# Varying a nanobody against the UPF0102 protein COC03_04570

The target was the UPF0102 protein COC03_04570 from Alphaproteobacteria.

Target sequence: MNKATRRQTRKQTRKQAEQRGRRAETFAAWFLRLKGYRILEIRQKTPHGEIDLIAMKGNILAIVEVKRRPTLALAQEALHNADLSRIEEAAYHYQAKHTKWDNKTIRFDAVFAAKGLRIKHVKDAWRGY

Starting nanobody, numbered sequentially along the chain: EVQLVESGGGLVQPGGSLTLSCAASGFTFSNYIMAWYRQAPGKKRELVAGVSPGGSAFYMDSVKGRFTISRDNAKNSVYLQMNSLRAEDTAVYYCAALHLAGGRPGADYWGQGTLVTVSS

Predicted complex (target, then binder):
């Protein structure tokens, strides 16, 4: 197997992973929209990293991590590896730059997606773990 | 003028089936999530099922396996096939259209509703 073939395979695999990530975030956004959330941001960049989704419902500013895996159990397990400190810093940076949201309560949520149209929204996903 | 017109509601015995239809006009149907919500007396309106422009479906857990949502973009219509109906499915069912970029928490457009009563 030559180097050109290996590079092309790696590039194609990376492109497919990026596409699956965008599809999962769009899926999660539609799901939250159906649940009554206003979608404020998708893949919001901050100096502290990227936030997958920012949504609002009532007094809640939901900072949402999206995990897609073959099963919901694997997606939930993937959340344990997320850096909550980074996500918190990104969220507070976002709120500081958007002062109209100063009076909203930040909540750190997750959306887990899996094969077979399985999707689960967990409010306050890091509470207790 | 935007219109969402539901039909197909009625009285059915437990275990029975109904098909709800919603005909849409006045907006670019293929750009909207189409959904069914329901509201039982004294309760909040709740999501039942939704279908994306590309045909991906979402279901409330209590109806998964019993209800099927579908859309026909050529006919600007959305359908809800309801099987194995239970008394707790009794509600007014509303067709709704939501744009992903909509600025409000609720749907952008609502139908007037169709009543489904599941009773002996």

All structures here were predicted, and each verdict on binding was computed from their interfaces rather than measured.

## Trial 1: Ser52 to Thr

Ser52, in the nanobody's CDR2 loop, rested against the target's Trp30. With Thr in its place, the design ranked far better and became the parent sequence.

Thr52 still touched Trp30, but contacts shifted around it. The nanobody's Leu47 and Met60 gained the target's Phe31, and its Leu100 backbone hydrogen-bonded to Trp30. Meanwhile, its Ile33, Pro53 and Leu100 lost contact with the target's Leu34, Trp30 and Ala29, respectively. The added methyl group may have nudged the whole interface into a better fit.

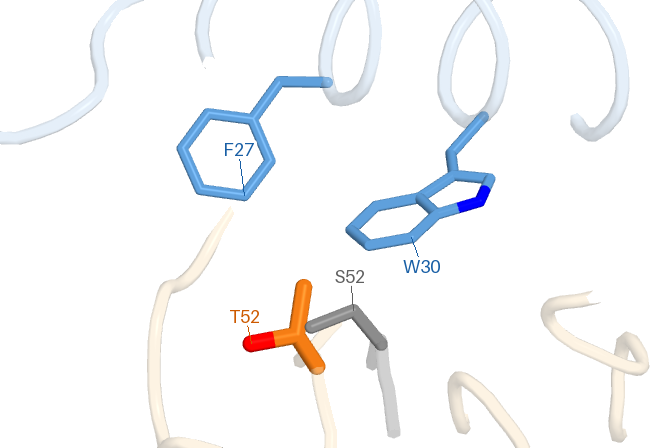
Ser52 to Thr, with the old side chain in gray, the new one in orange and the target's Phe27 and Trp30 in blue. Here and below, any dashes link polar atoms that lie close in one sampled model; the description keeps to bonds found in a majority of the models.

## Trial 2: Leu98 to Glu

Leu98 in CDR3 lay against the target's Arg33 and Leu34. Replacing it with Glu was predicted to weaken binding greatly. The variant could not be placed reliably on the target, so its contacts were unknown. Burying a charge beside Leu34 probably cost more than any attraction to Arg33 could repay.

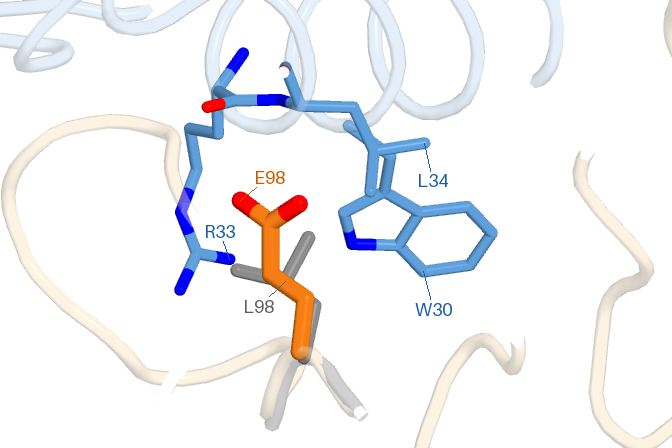
Leu98 to Glu, overlaid on the parent's pose, with the target's Trp30, Arg33 and Leu34.

## Trial 3: Leu100 to Ile

CDR3's Leu100 touched the target's Trp30, and its backbone hydrogen-bonded to both Trp30 and Arg33. The Ile variant ranked about level with the parent sequence. All those contacts survived, suggesting that either hydrophobic shape could serve here.

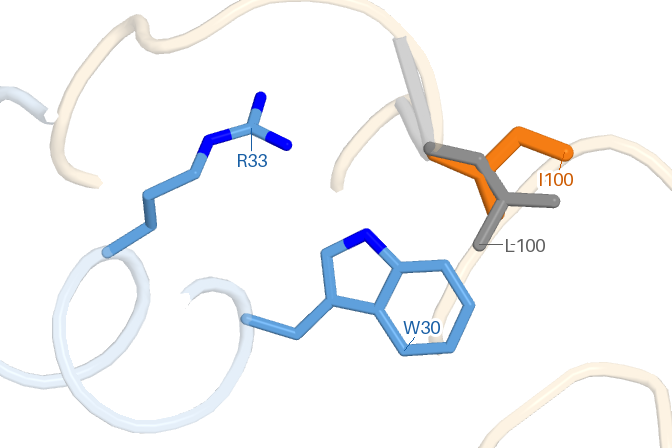
Leu100 to Ile beside the target's Trp30 and Arg33.

## Trial 4: Gly106 to Ala

Gly106 in CDR3 shared a backbone-to-backbone hydrogen bond with the target's Arg33. The mutation to Ala ranked worse.

Ala106 still bonded to Arg33, but no longer backbone to backbone, and the contact shifts of trial 1 were reversed, including the packing on the target's Phe31. In this parent sequence, glycine's flexibility may have helped the loop settle into the preferred arrangement.

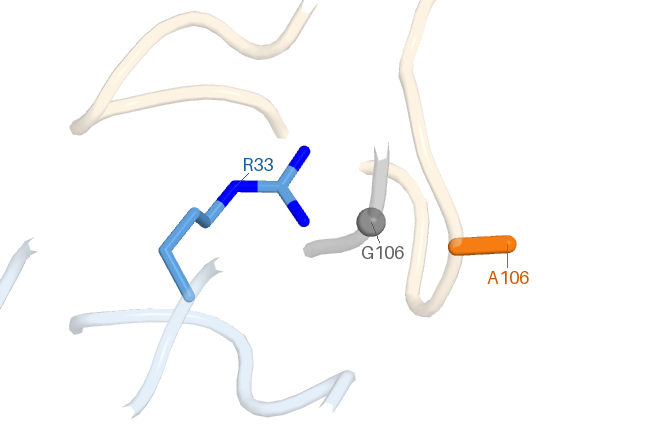
Gly106 to Ala beside the target's Arg33.

## Trial 5: Ala57 to Ser

Ala57 in CDR2 only grazed the target's Gly116 and Leu117. Changing it to Ser left predicted binding about the same. Ser57 kept a faint contact with Leu117, and its hydroxyl apparently found little to do at the rim of the interface.

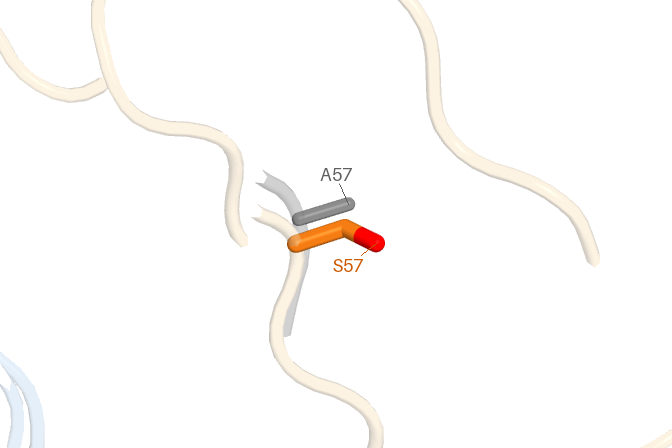
Ala57 to Ser, with no target residue near enough to be drawn.

## Trial 6: Ala57 to Trp

The same Ala57, on the fringe of the target's Gly116 and Leu117, was next replaced with the much larger Trp. The ranking hardly moved. Trp57 did pack against Leu117, so an added contact did not guarantee a higher rank.

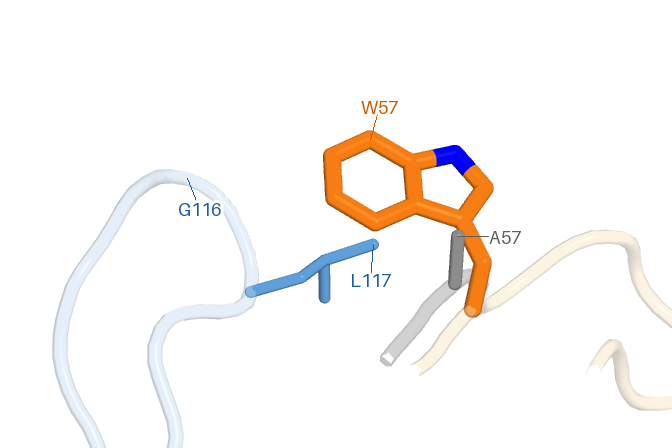
Ala57 to Trp near the target's Gly116 and Leu117.

## Trial 7: Ser56 to Pro

CDR2's Ser56 sat against the target's Phe27 and Leu117. Pro at this position made no clear difference to predicted binding. It kept Leu117 and lost Phe27, which suggested that little depended on this residue reaching the aromatic ring.

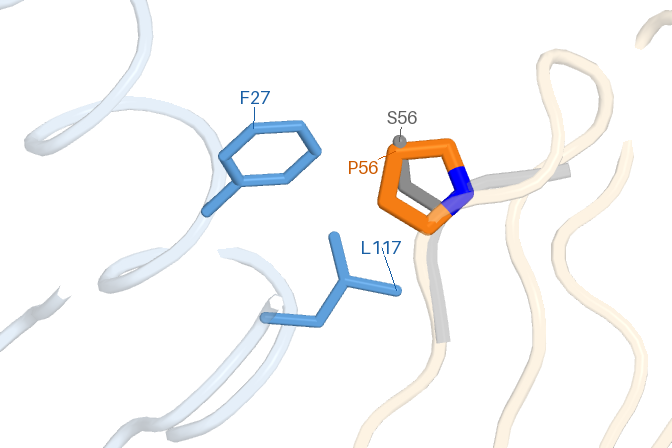
Ser56 to Pro with the target's Phe27 and Leu117.

## Trial 8: Gly106 to Asp

This trial put Asp in place of Gly106, whose backbone paired with that of the target's Arg33. The mutation was predicted to weaken binding.

As with Ala, a hydrogen bond to Arg33 remained, but the backbone pairing went. So did the nanobody's Leu47 and Met60 contacts with the target's Phe31, and its Leu100 bond to Trp30. A salt bridge gained between the nanobody's Asp108 and Arg33 evidently did not compensate. The shared pattern pointed to loop geometry more than charge.

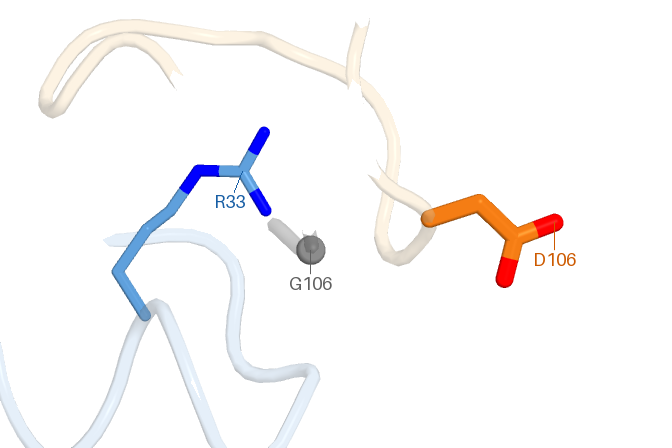
Gly106 to Asp next to the target's Arg33.

## Trial 9: Ile33 to Ser

The nanobody's Ile33, in CDR1, packed against the target's Trp30. With Ser there, the design ranked far worse. The small polar side chain scarcely reached Trp30, and the likely cost was the loss of hydrophobic cover for the indole ring.

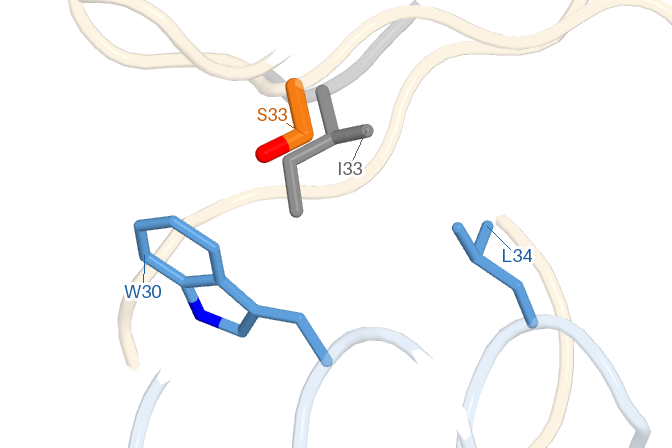
Ile33 to Ser with the target's Trp30 and Leu34.

## Trial 10: Ala107 to Pro

Ala107 in CDR3 had no consistent contact with the target. The Pro variant ranked better and became the parent sequence, carrying Thr52 with it.

Pro107 only brushed the target's Leu34. The nanobody's Thr52 lost its contact with Trp30, and its Ala101 lost a backbone hydrogen bond to Arg33. These contacts did not explain the gain, though proline may have stiffened CDR3 in a useful shape.

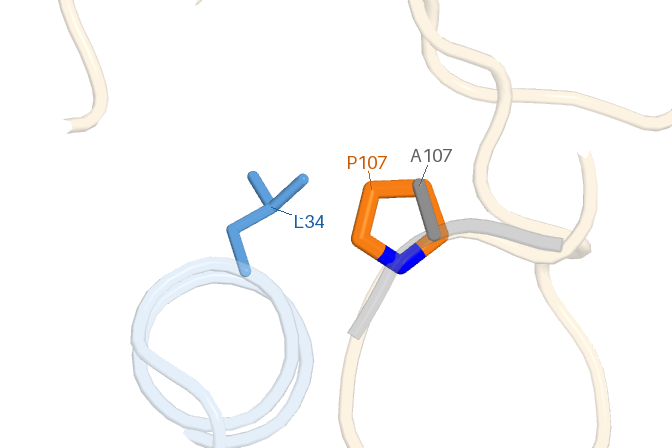
Ala107 to Pro near the target's Leu34.

## Trial 11: Leu98 to Tyr

In the new parent sequence, Leu98 nestled among the target's Trp30, Arg33 and Leu34. Mutating it to Tyr was predicted to weaken binding sharply.

Tyr98 kept Arg33 and Leu34 but lost Trp30. Farther along CDR3, Gly103 lost its backbone bond to the target's Ile39, and Pro105 came away from the target's Tyr37. The nanobody's Phe58 traded the target's Phe27 for Ile119, while its Ile33 and Thr52 regained Leu34 and Trp30, respectively. The ring was probably too bulky for a space that suited leucine.

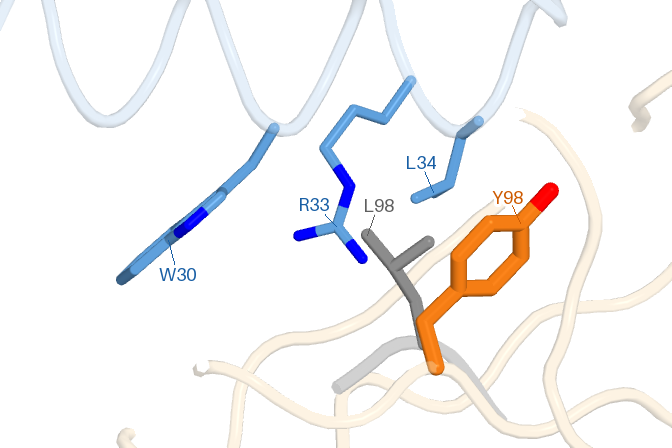
Leu98 to Tyr among the target's Trp30, Arg33 and Leu34.

## Trial 12: Thr52 to Leu

Since the arrival of Pro107, Thr52 had lacked a stable contact with the target. Leu in its place was predicted to strengthen binding, and it joined Pro107 in the parent sequence. Leu52 reached both Trp30 on the target's helix and Leu117 on one of its strands. The longer nonpolar side chain seemed to span a gap that Thr had left open.

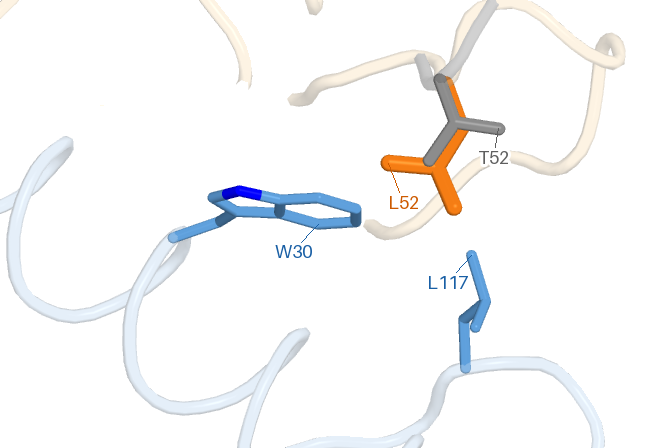
Thr52 to Leu with the target's Trp30 and Leu117.

## Trial 13: Arg104 to Glu

Arg104 in CDR3 used its backbone to hydrogen-bond to the target's Arg33. Reversing its charge with Glu left the ranking essentially unchanged. Glu104 kept that bond and added a salt bridge to the target's Arg38. The attraction may have been offset by the cost of drawing both charges out of water.

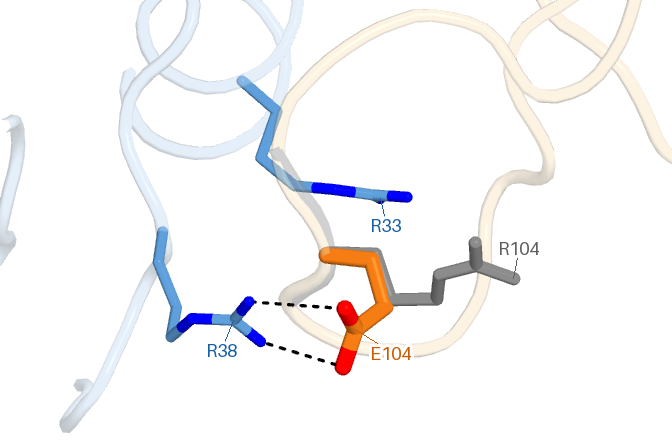
Arg104 to Glu beside the target's Arg33 and Arg38.

## Trial 14: Gly103 to Tyr

CDR3's Gly103 was hydrogen-bonded, backbone to backbone, with the target's Ile39. The Tyr variant ranked neither clearly better nor clearly worse. The bond persisted and the new ring leaned on Ile39, so the side chain seemed to be accommodated without adding much.

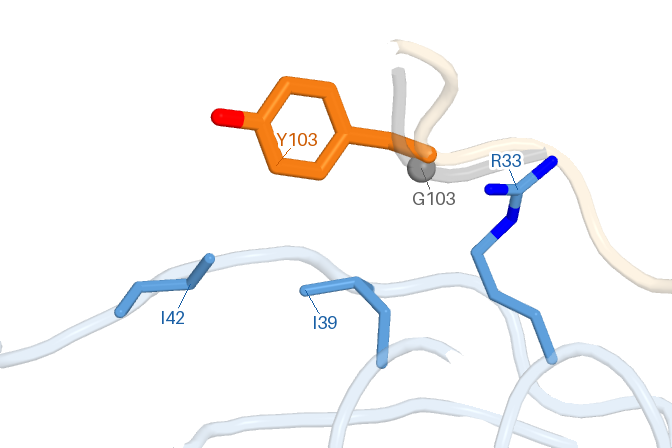
Gly103 to Tyr with the target's Arg33, Ile39 and Ile42.

## Trial 15: Leu52 to Asp

Leu52 bridged the target's Trp30 and Leu117. When it was changed to Asp, the design ranked worse. Asp52 lost Leu117 and made only glancing contact with Trp30. A short, charged side chain was probably a poor match for this hydrophobic patch.

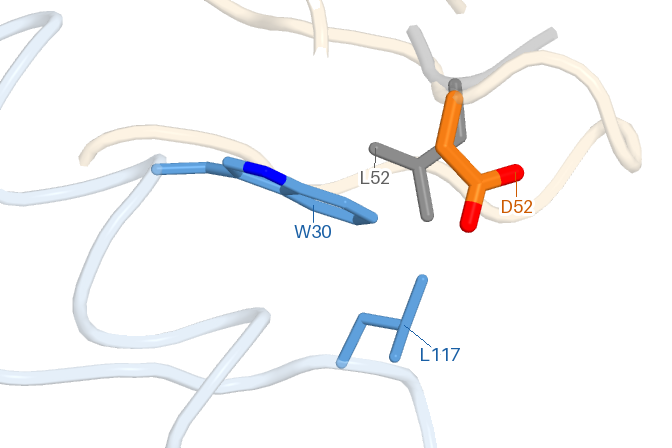
Leu52 to Asp near the target's Trp30 and Leu117.

## Trial 16: His99 to Ser

His99 in CDR3 engaged the target's Arg33 through a backbone hydrogen bond. Predicted binding held steady when it became Ser. The same bond formed, suggesting that the histidine ring was dispensable.

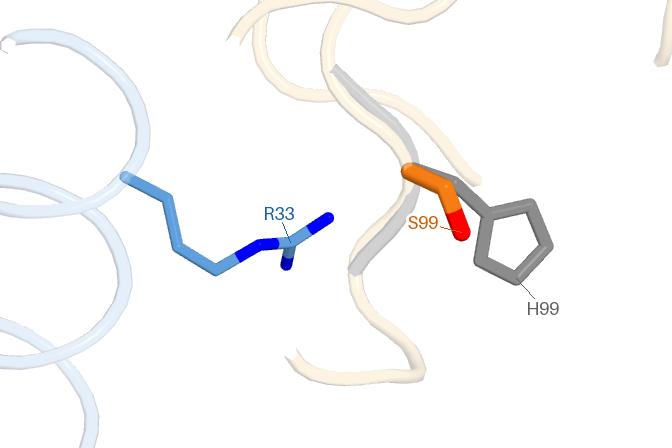
His99 to Ser beside the target's Arg33.

## Trial 17: Gly106 to Ala

Gly106 still paired with the backbone of the target's Arg33, and Ala was now tried in the parent sequence carrying Leu52 and Pro107. It ranked about the same as that parent.

Unlike in trial 4, Ala106 preserved the backbone pairing. Neighboring Pro107 may have held the loop in place, although its effect was not separated from that of Leu52. Across the variants at position 106, the ranking fell only when this pairing was lost.

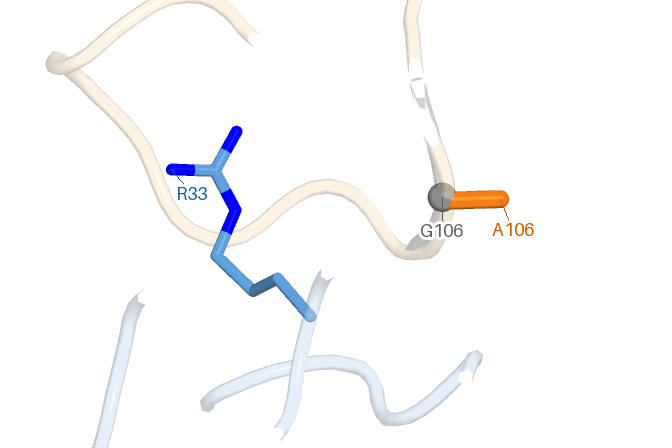
Gly106 to Ala with the target's Arg33.

## Trial 18: Ser56 to Pro

In this parent sequence, Ser56 packed against only the target's Leu117. Substituting Pro again had little effect on the ranking. Pro56 kept that contact, and CDR2 apparently tolerated the more rigid backbone.

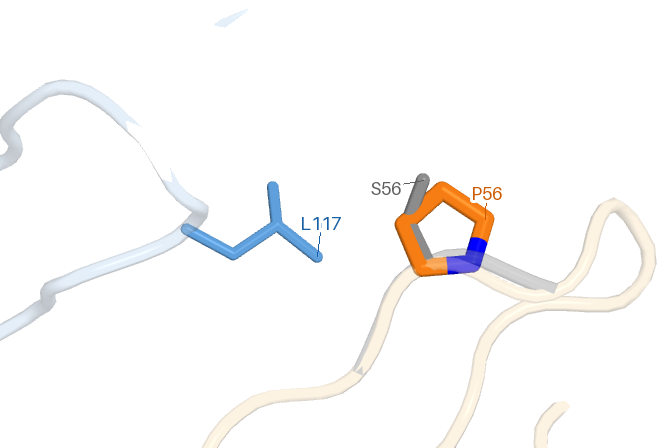
Ser56 to Pro next to the target's Leu117.

## The final design: Ser52 to Leu and Ala107 to Pro

The best design overall came from trial 12 and ranked far better than the start. It carried Leu52, reached by way of Thr, together with Pro107, and its interface was predicted with confidence.

Final sequence: EVQLVESGGGLVQPGGSLTLSCAASGFTFSNYIMAWYRQAPGKKRELVAGVLPGGSAFYMDSVKGRFTISRDNAKNSVYLQMNSLRAEDTAVYYCAALHLAGGRPGPDYWGQGTLVTVSS

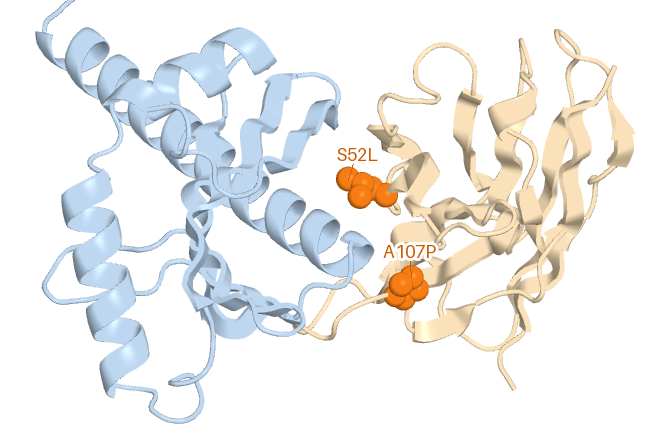
The final complex, with the target in pale blue, the nanobody in pale orange and the side chains that differ from the start as orange spheres.

## What this target wants from a binder

The predictions favored hydrophobic cover for the target helix bearing Phe27, Trp30, Phe31 and Leu34. On the nanobody, that meant aliphatic side chains of moderate size around the target's Trp30: Ile at 33, Leu at 52 and 98, and Leu or Ile at 100. The nanobody's Tyr37, Leu47, Phe58 and Met60 completed the modelled patch, though none was mutated.

They also favored a CDR3 shaped to offer backbone hydrogen bonds to the target's Arg33 and Ile39, with Pro at 107 and Gly as the safest choice at 106. The mutations tried at nanobody positions 56, 57, 99, 103 and 104 made little difference, even when they added packing or a salt bridge.

The changes to avoid, according to the predictions, were an acidic residue at nanobody position 52 or 98, a bulky ring at 98, a small polar residue at 33, and a substitution at 106 that breaks its backbone pairing with the target's Arg33.